Substitutions in a minibinder against a Ruegeria Hint domain

The binder covers two mostly helical patches on a Hedgehog/Intein (Hint) domain-containing protein from Ruegeria. One has an aspartate followed by a run of hydrophobic residues. The other mixes small nonpolar side chains with a glutamine, a glutamate and a tyrosine.

Target sequence: MPGTSYVKISGSNAGSSPYTDYITCFGPGTRIDTDDGDVDVQNLAKGQRVWTRDGGLQPILWIGTTEVHGFGPFAPVVIEASAIGNTHELVVSQQHRILIQSPATDMLFGSSEVFVAAKHLCGLPGVSIRETDRITYTHFMFDRHHIVRSNGALTESYYYGDIAKNALSSPQRAEILALFPSVEDINTAFQHTAVATIGAQEASVLRAYL

Starting binder, 76 residues: SDEIERLLRRAAREGKLSRRRARKILRDFRAYFRKYGEGQSPEVQQMIVRMYKEAIDLYAEAFAQGIYDADDLADQ

Structure prediction before any mutation:
Amino acid sequence: MPGTSYVKISGSNAGSSPYTDYITCFGPGTRIDTDDGDVDVQNLAKGQRVWTRDGGLQPILWIGTTEVHGFGPFAPVVIEASAIGNTHELVVSQQHRILIQSPATDMLFGSSEVFVAAKHLCGLPGVSIRETDRITYTHFMFDRHHIVRSNGALTESYYYGDIAKNALSSPQRAEILALFPSVEDINTAFQHTAVATIGAQEASVLRAYL
Amino acid sequence: SDEIERLLRRAAREGKLSRRRARKILRDFRAYFRKYGEGQSPEVQQMIVRMYKEAIDLYAEAFAQGIYDADDLADQ
Repeated sequence: MPGTSYVKISGSNAGSSPYTDYITCFGPGTRIDTDDGDVDVQNLAKGQRVWTRDGGLQPILWIGTTEVHGFGPFAPVVIEASAIGNTHELVVSQQHRILIQSPATDMLFGSSEVFVAAKHLCGLPGVSIRETDRITYTHFMFDRHHIVRSNGALTESYYYGDIAKNALSSPQRAEILALFPSVEDINTAFQHTAVATIGAQEASVLRAYL
Repeated sequence: SDEIERLLRRAAREGKLSRRRARKILRDFRAYFRKYGEGQSPEVQQMIVRMYKEAIDLYAEAFAQGIYDADDLADQ
């Protein structure tokens, strides 16, 4: 988006230019389970070991932030405590994938669990979009896609396969690409969790059963 | 069992579902019925069929309301 004020406010190329409306990230107040207890996402650092459901404790290989005006597609989804079984209010971007586990997902989709973009959970009690003048989003990444716990909910880490469409700055994209210089590293980075992602229609149907 | 397939084919033909969606629902139904319906009483089997009829109606309602991703329309 040419001329976005976000670039000027942050003063950094890291948050300079979301040219797409696709962003997968955690908002402030979200705490991540780590080997050092629950840590606010904004206090995570490269090398910190995060609990993952599918890989145990894993070190963060990359972490970055983007500050945006939280309107339209950049407005966060706010999930009240308990709305999806989370223990505390969870704040994520609209495209961030959240793991939903239910007998209904087994009936509808053939799996006891699925990923759902947070925006498709809007319509459930306690799940809504909250526009805000300014929000700082955090992305963090491992050597591959993992499932982490954030405010008691199971959610995705940043997936390398989304790098081309995600609203990262050019410097941030370059940093991530540099982490995987070999074909083997790239193959690992493209490893997705075994959990399928459902889309808007499937999520609309699923909500009737939740 | 072939009742769900007929409903899905009709819904796709009538433009109430995409062909891709109809095929996926059918695969999911068959897998679910094989896992939980085969060997069960006729009452349990009919319950499963009713659950999928309700799901198909919900999918059709979502489609009519314009709720879909680009992938939902790939076979349109």

All structures and binding outcomes here are computed, not measured. At the outset, binder residues Y32 and Y36 in helix 2, with M51 and Y52 in helix 3, gather around target D106 and M107. The other patch, between target G199 and Y209, meets binder R21 and K24 in helix 2, L58 and Y59 in helix 3, and I67 and D69 in the following loop. Each variant is made from, and compared with, the best design so far, called the parent sequence.

Following A62E/D69L, the complex shows severely impaired predicted binding. In the parent sequence, A62 in helix 3 grazes target S204, while D69 lies against G199 and A200 and hydrogen-bonds to the A200 backbone. The variant cannot be placed reliably on the target. A leucine side chain cannot make that bond, and glutamate may crowd the interface, so either could be responsible.

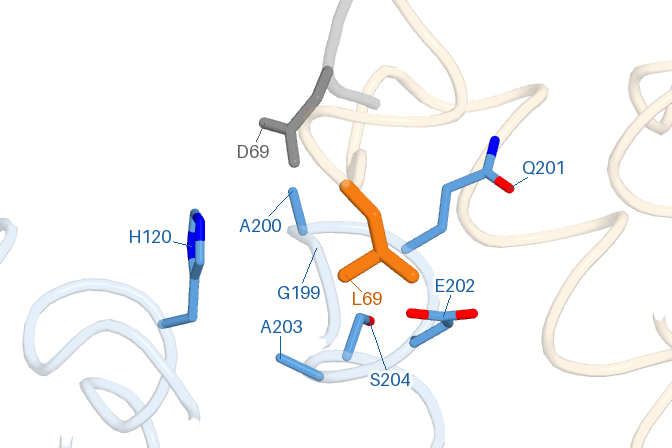
D69L near target G199, A200 and Q201, with the old side chain gray, the new one orange and target residues blue. Each close-up shows one of several predicted models, with close polar atoms joined by dashes; the text goes by what most predictions agree on, which may be fewer bonds.

For Y32W/I67N/D69T, the predicted consequence is a loss of binding. The binder adopts a different pose, with W32 against target P73 and F74, whereas Y32 rests on D106 and M107. Binder positions 67 and 69 lose their steady contacts around target A200. Both ends of the interface change together, so the cause is hard to assign.

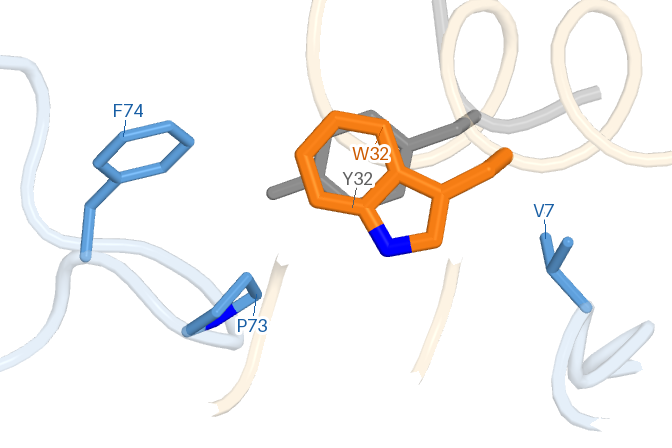
Y32W with target V7, P73 and F74.

With F63M/I67L, the binder is predicted to hold the target far more loosely. In the parent sequence, F63 in helix 3 only brushes target Q201, while I67 packs against A200 and S204 and bonds to Q201 through its own backbone. No dependable pose emerges for the variant. Both substitutions remain hydrophobic, which suggests that shape matters at one or both positions.

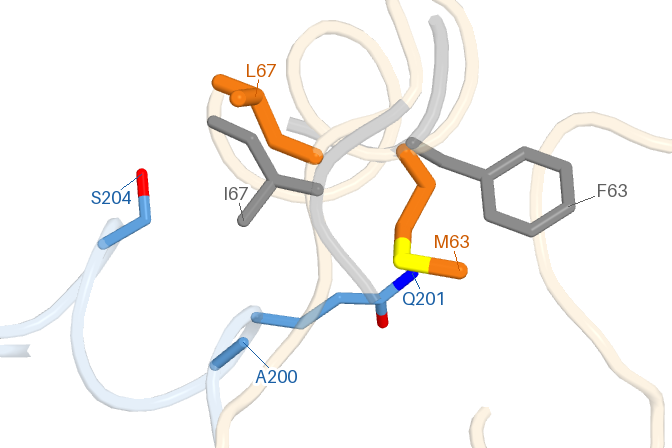
I67L and F63M near target A200, Q201 and S204.

Here A31R/A70P raises predicted binding. Neither alanine has a lasting target contact, but R31 reaches from helix 2 to hydrogen-bond with the backbone of target D106 and M107 and lie against G110. Arginine's long side chain is well suited to donating hydrogen bonds to backbone carbonyls. P70 stays off the target, though it may steady the start of helix 4. Both substitutions enter the parent sequence.

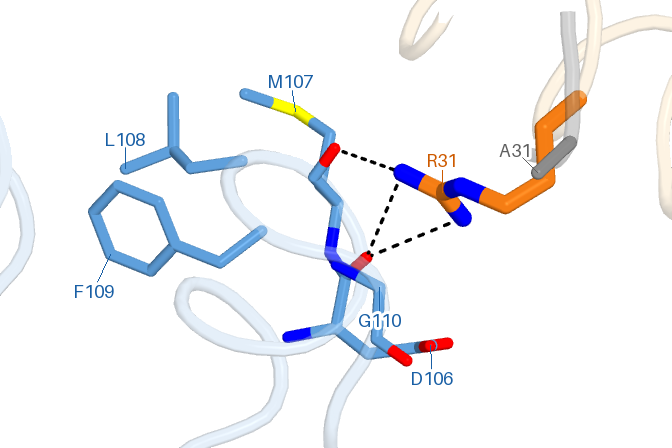
A31R beside target D106 through G110.

If the binder acquires R31A/A62P, the complex is expected to be much less stable. The arginine's backbone bonds are removed, and proline replaces an alanine lightly touching target Q201 and S204. The variant has no reliable placement. Because the starting binder docks with A31, distortion of helix 3 by proline is a plausible contributor.

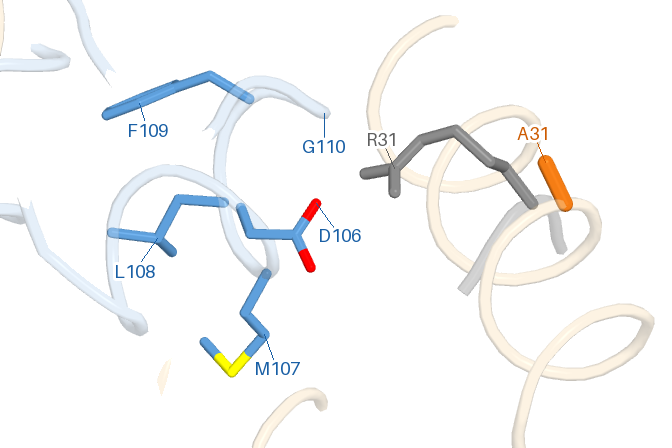
R31A beside target D106 through G110.

For R21E/D28Y/Y68I, the computed verdict is strongly unfavorable. Binder R21 hydrogen-bonds to target Q201 and forms a salt bridge with E202, while D28 skims M107 and L108, and Y68 skims Q201. The variant's pose is uncertain. Glutamate could repel E202, and tyrosine may be too bulky at position 28, but neither effect is isolated.

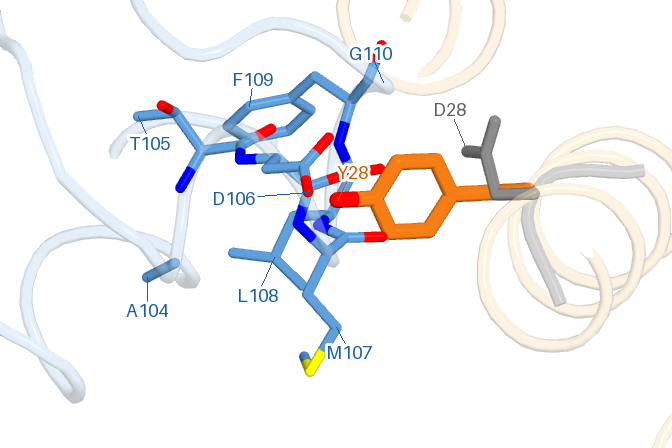
D28Y near target M107, L108 and F109.

Following R31Y/Y32H/Y36F, modelled binding is greatly impaired. Y31 keeps none of the arginine's contacts, and F36, lacking a hydroxyl, trades the hydrogen bond to target D106 for packing on M107. The pose shifts, and H32 lies along target M107 through G110 and bonds to the backbone of this patch, where Y32 simply rests on M107. Binder M51 and E54 gain contacts as Y52 and L58 lose some. The new contacts apparently do not make up for those displaced.

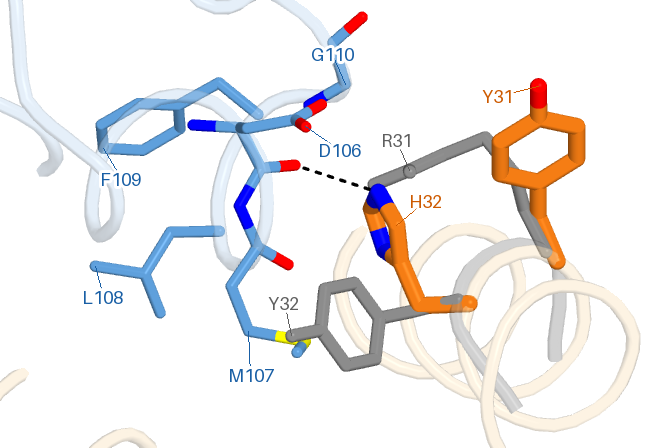
Y32H and R31Y with target D106 through G110.

Here D72R sharply lowers predicted binding. D72, in helix 4, makes only glancing contact with target Q201, and R72 has no steady partner on the target. These contacts do not explain so large a loss.

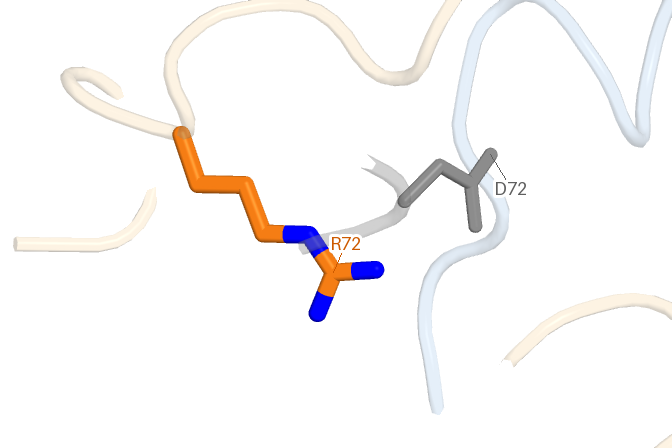
D72R, with no target residue close enough to be drawn.

Assuming the binder acquires A55K, the complex is predicted to be far less stable. A55 in helix 3 sits just within reach of target M107, L108 and Y209, and the lysine variant finds no convincing pose. A long, charged side chain probably fits poorly in this largely hydrophobic space. A residue with little contact can still matter by being small.

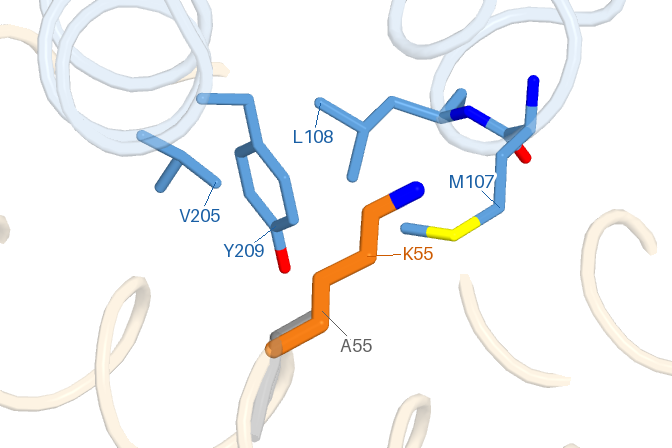
A55K among target M107, L108, V205 and Y209.

The computed call on D69I is strongly unfavorable. D69 touches target G199 and hydrogen-bonds to the A200 backbone, despite the like charge of E202 nearby. With isoleucine, the binder's placement becomes unreliable. This single substitution suggests that the polar contact is worth more than any relief from repulsion, in keeping with the losses in variants containing D69L and D69T.

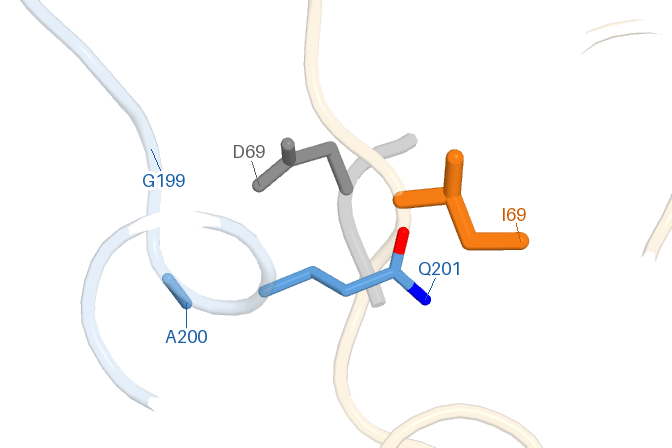
D69I near target G199, A200 and Q201.

Following Y32R/Y52L, predicted binding is heavily impaired. Both binder tyrosines lean on target M107, and Y52 also hydrogen-bonds to its backbone. The variant yields no trustworthy pose. Aromatic rings pack well against methionine, so removing them is a likely cause, although their separate contributions are unknown.

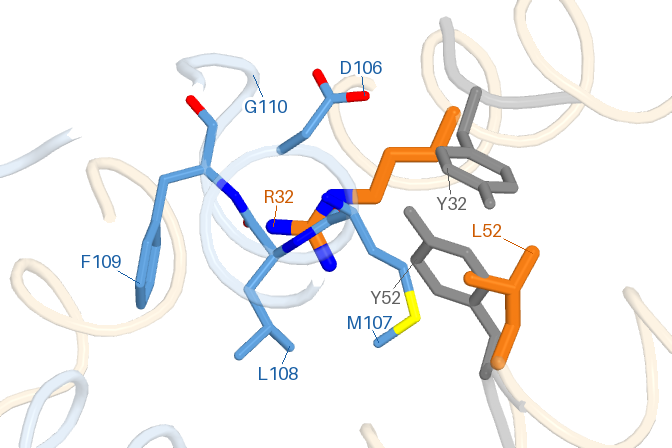
Y32R and Y52L around target D106, M107 and L108.

For Q40E/Y59F/F63R, the predicted consequence is a gain in binding. F59 keeps the tyrosine's packing against target Q201, E202 and V205, so the hydroxyl appears dispensable. Binder loop position 40 remains without a steady contact, and position 63 still only brushes Q201. The salt bridge from binder K24 to target E202 disappears, as does R31's packing on G110. The contacts leave the gain unexplained, and all three substitutions are carried forward.

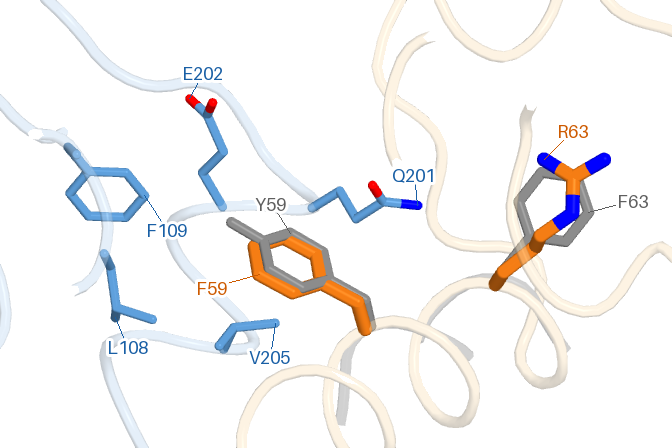
Y59F and F63R near target Q201, E202 and V205.

With D28N, the binder is predicted to hold the target more tightly. D28 in helix 2 only skirts target M107, L108 and F109, whereas N28 hydrogen-bonds to the L108 backbone and packs against F109. Asparagine is about the size of aspartate, but it is neutral and can donate a hydrogen bond, which probably suits a backbone carbonyl amid hydrophobic side chains. N28 joins the parent sequence.

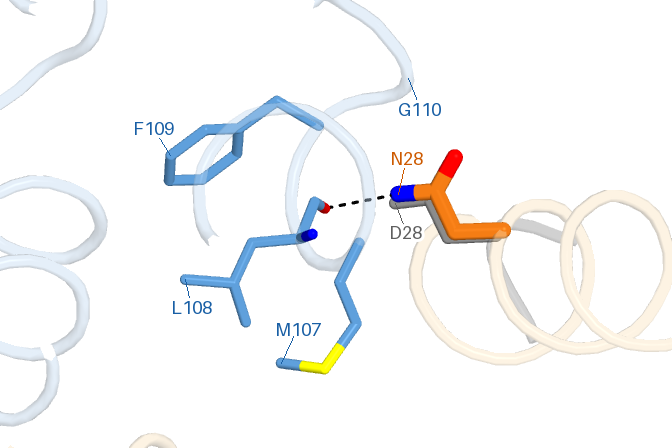
D28N beside target M107 through G110.

Here F59M greatly lowers predicted binding. M59 still packs against target Q201 and V205 and adds a hydrogen bond from its backbone to Q201, but it loses the ring's contact with E202. Binder L58 also leaves target A208, and I67 loses its bond to Q201, although K24 regains its salt bridge and the A55 backbone bonds to target Y209. The rigid ring may support the surrounding interface better than flexible methionine does.

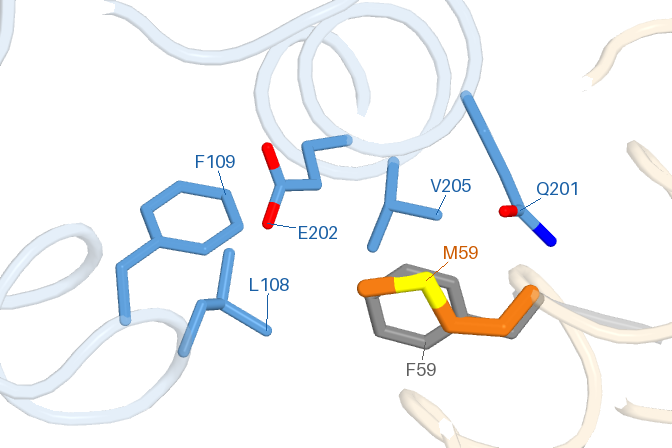
F59M near target Q201, E202 and V205.

If the binder acquires R63T, the complex is expected to be about as stable as before. T63 hydrogen-bonds to target Q201, which the arginine hardly touches, and binder A62 now packs against Q201 too. The new bond may do little more than replace one made to water. The parent sequence keeps R63.

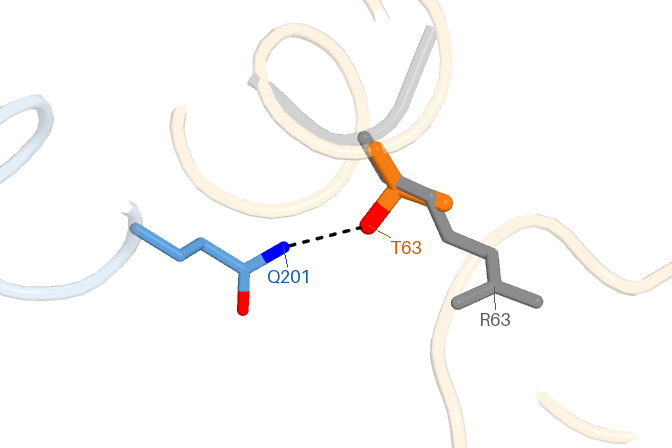
R63T beside target Q201.

For R21T/Y32F/D72S, the computed verdict is roughly neutral. T21 gives up the arginine's contacts with target Q201 and E202, F32 preserves the packing on M107, and position 72 exchanges a faint contact with Q201 for faint ones with Y22, Q95, H120 and K165. Binder Y36 loses its bond to D106, and A62 packs on Q201 while F59 ceases to. Binder D69 leaves G199 but gains target Q95 and K119. Gains and losses may cancel, and the parent sequence stands.

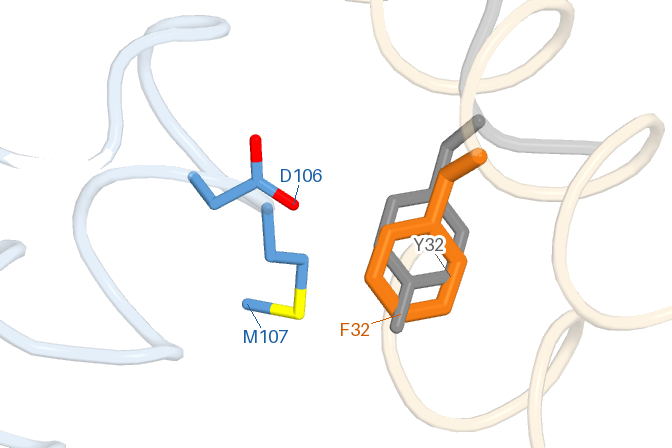
Y32F beside target D106 and M107.

The best design overall carries D28N/A31R/Q40E/Y59F/F63R/A70P. It is predicted to bind far better than the starting binder, and its interface is modelled with confidence.

Final sequence: SDEIERLLRRAAREGKLSRRRARKILRNFRRYFRKYGEGESPEVQQMIVRMYKEAIDLFAEARAQGIYDPDDLADQ

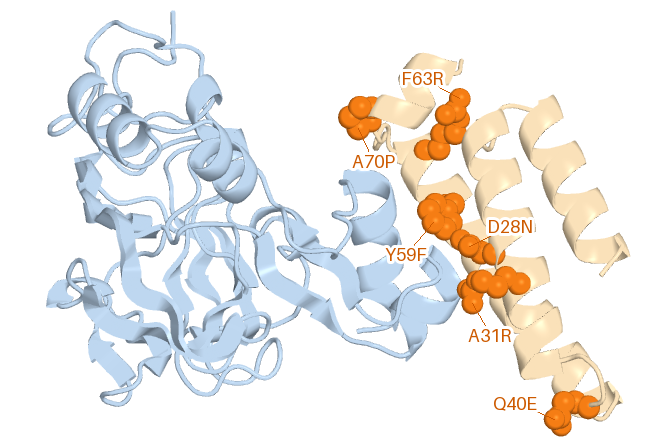
The whole final complex, with the target pale blue, the binder pale orange and side chains that differ from the start as orange spheres.

At the target patch from D106 to G110, the predictions favor hydrogen-bond donors for the backbone and aromatic packing around M107. Asparagine at binder position 28 is the clearest case, since its gain comes from a single substitution. R31, introduced together with P70, bonds to the D106 backbone and pairs with its charge in the final design. Binder Y32, M51 and Y52 surround M107, and Y36 bonds to D106. Phenylalanine appears tolerable at position 32, while variants containing tryptophan, histidine or arginine there fare worse, always alongside other substitutions.

At the target patch from G199 to Y209, the predictions favor an aromatic ring at binder position 59 and aspartate at 69, with L58 and I67 supplying hydrophobic packing. Binder R21 pairs with target E202, though one variant does without it at little predicted cost. The predictions also favor keeping position 55 small and retaining D72 over arginine. They argue against hydrophobic replacements for D69, methionine at 59, lysine at 55 and, less certainly, glutamate or proline at 62.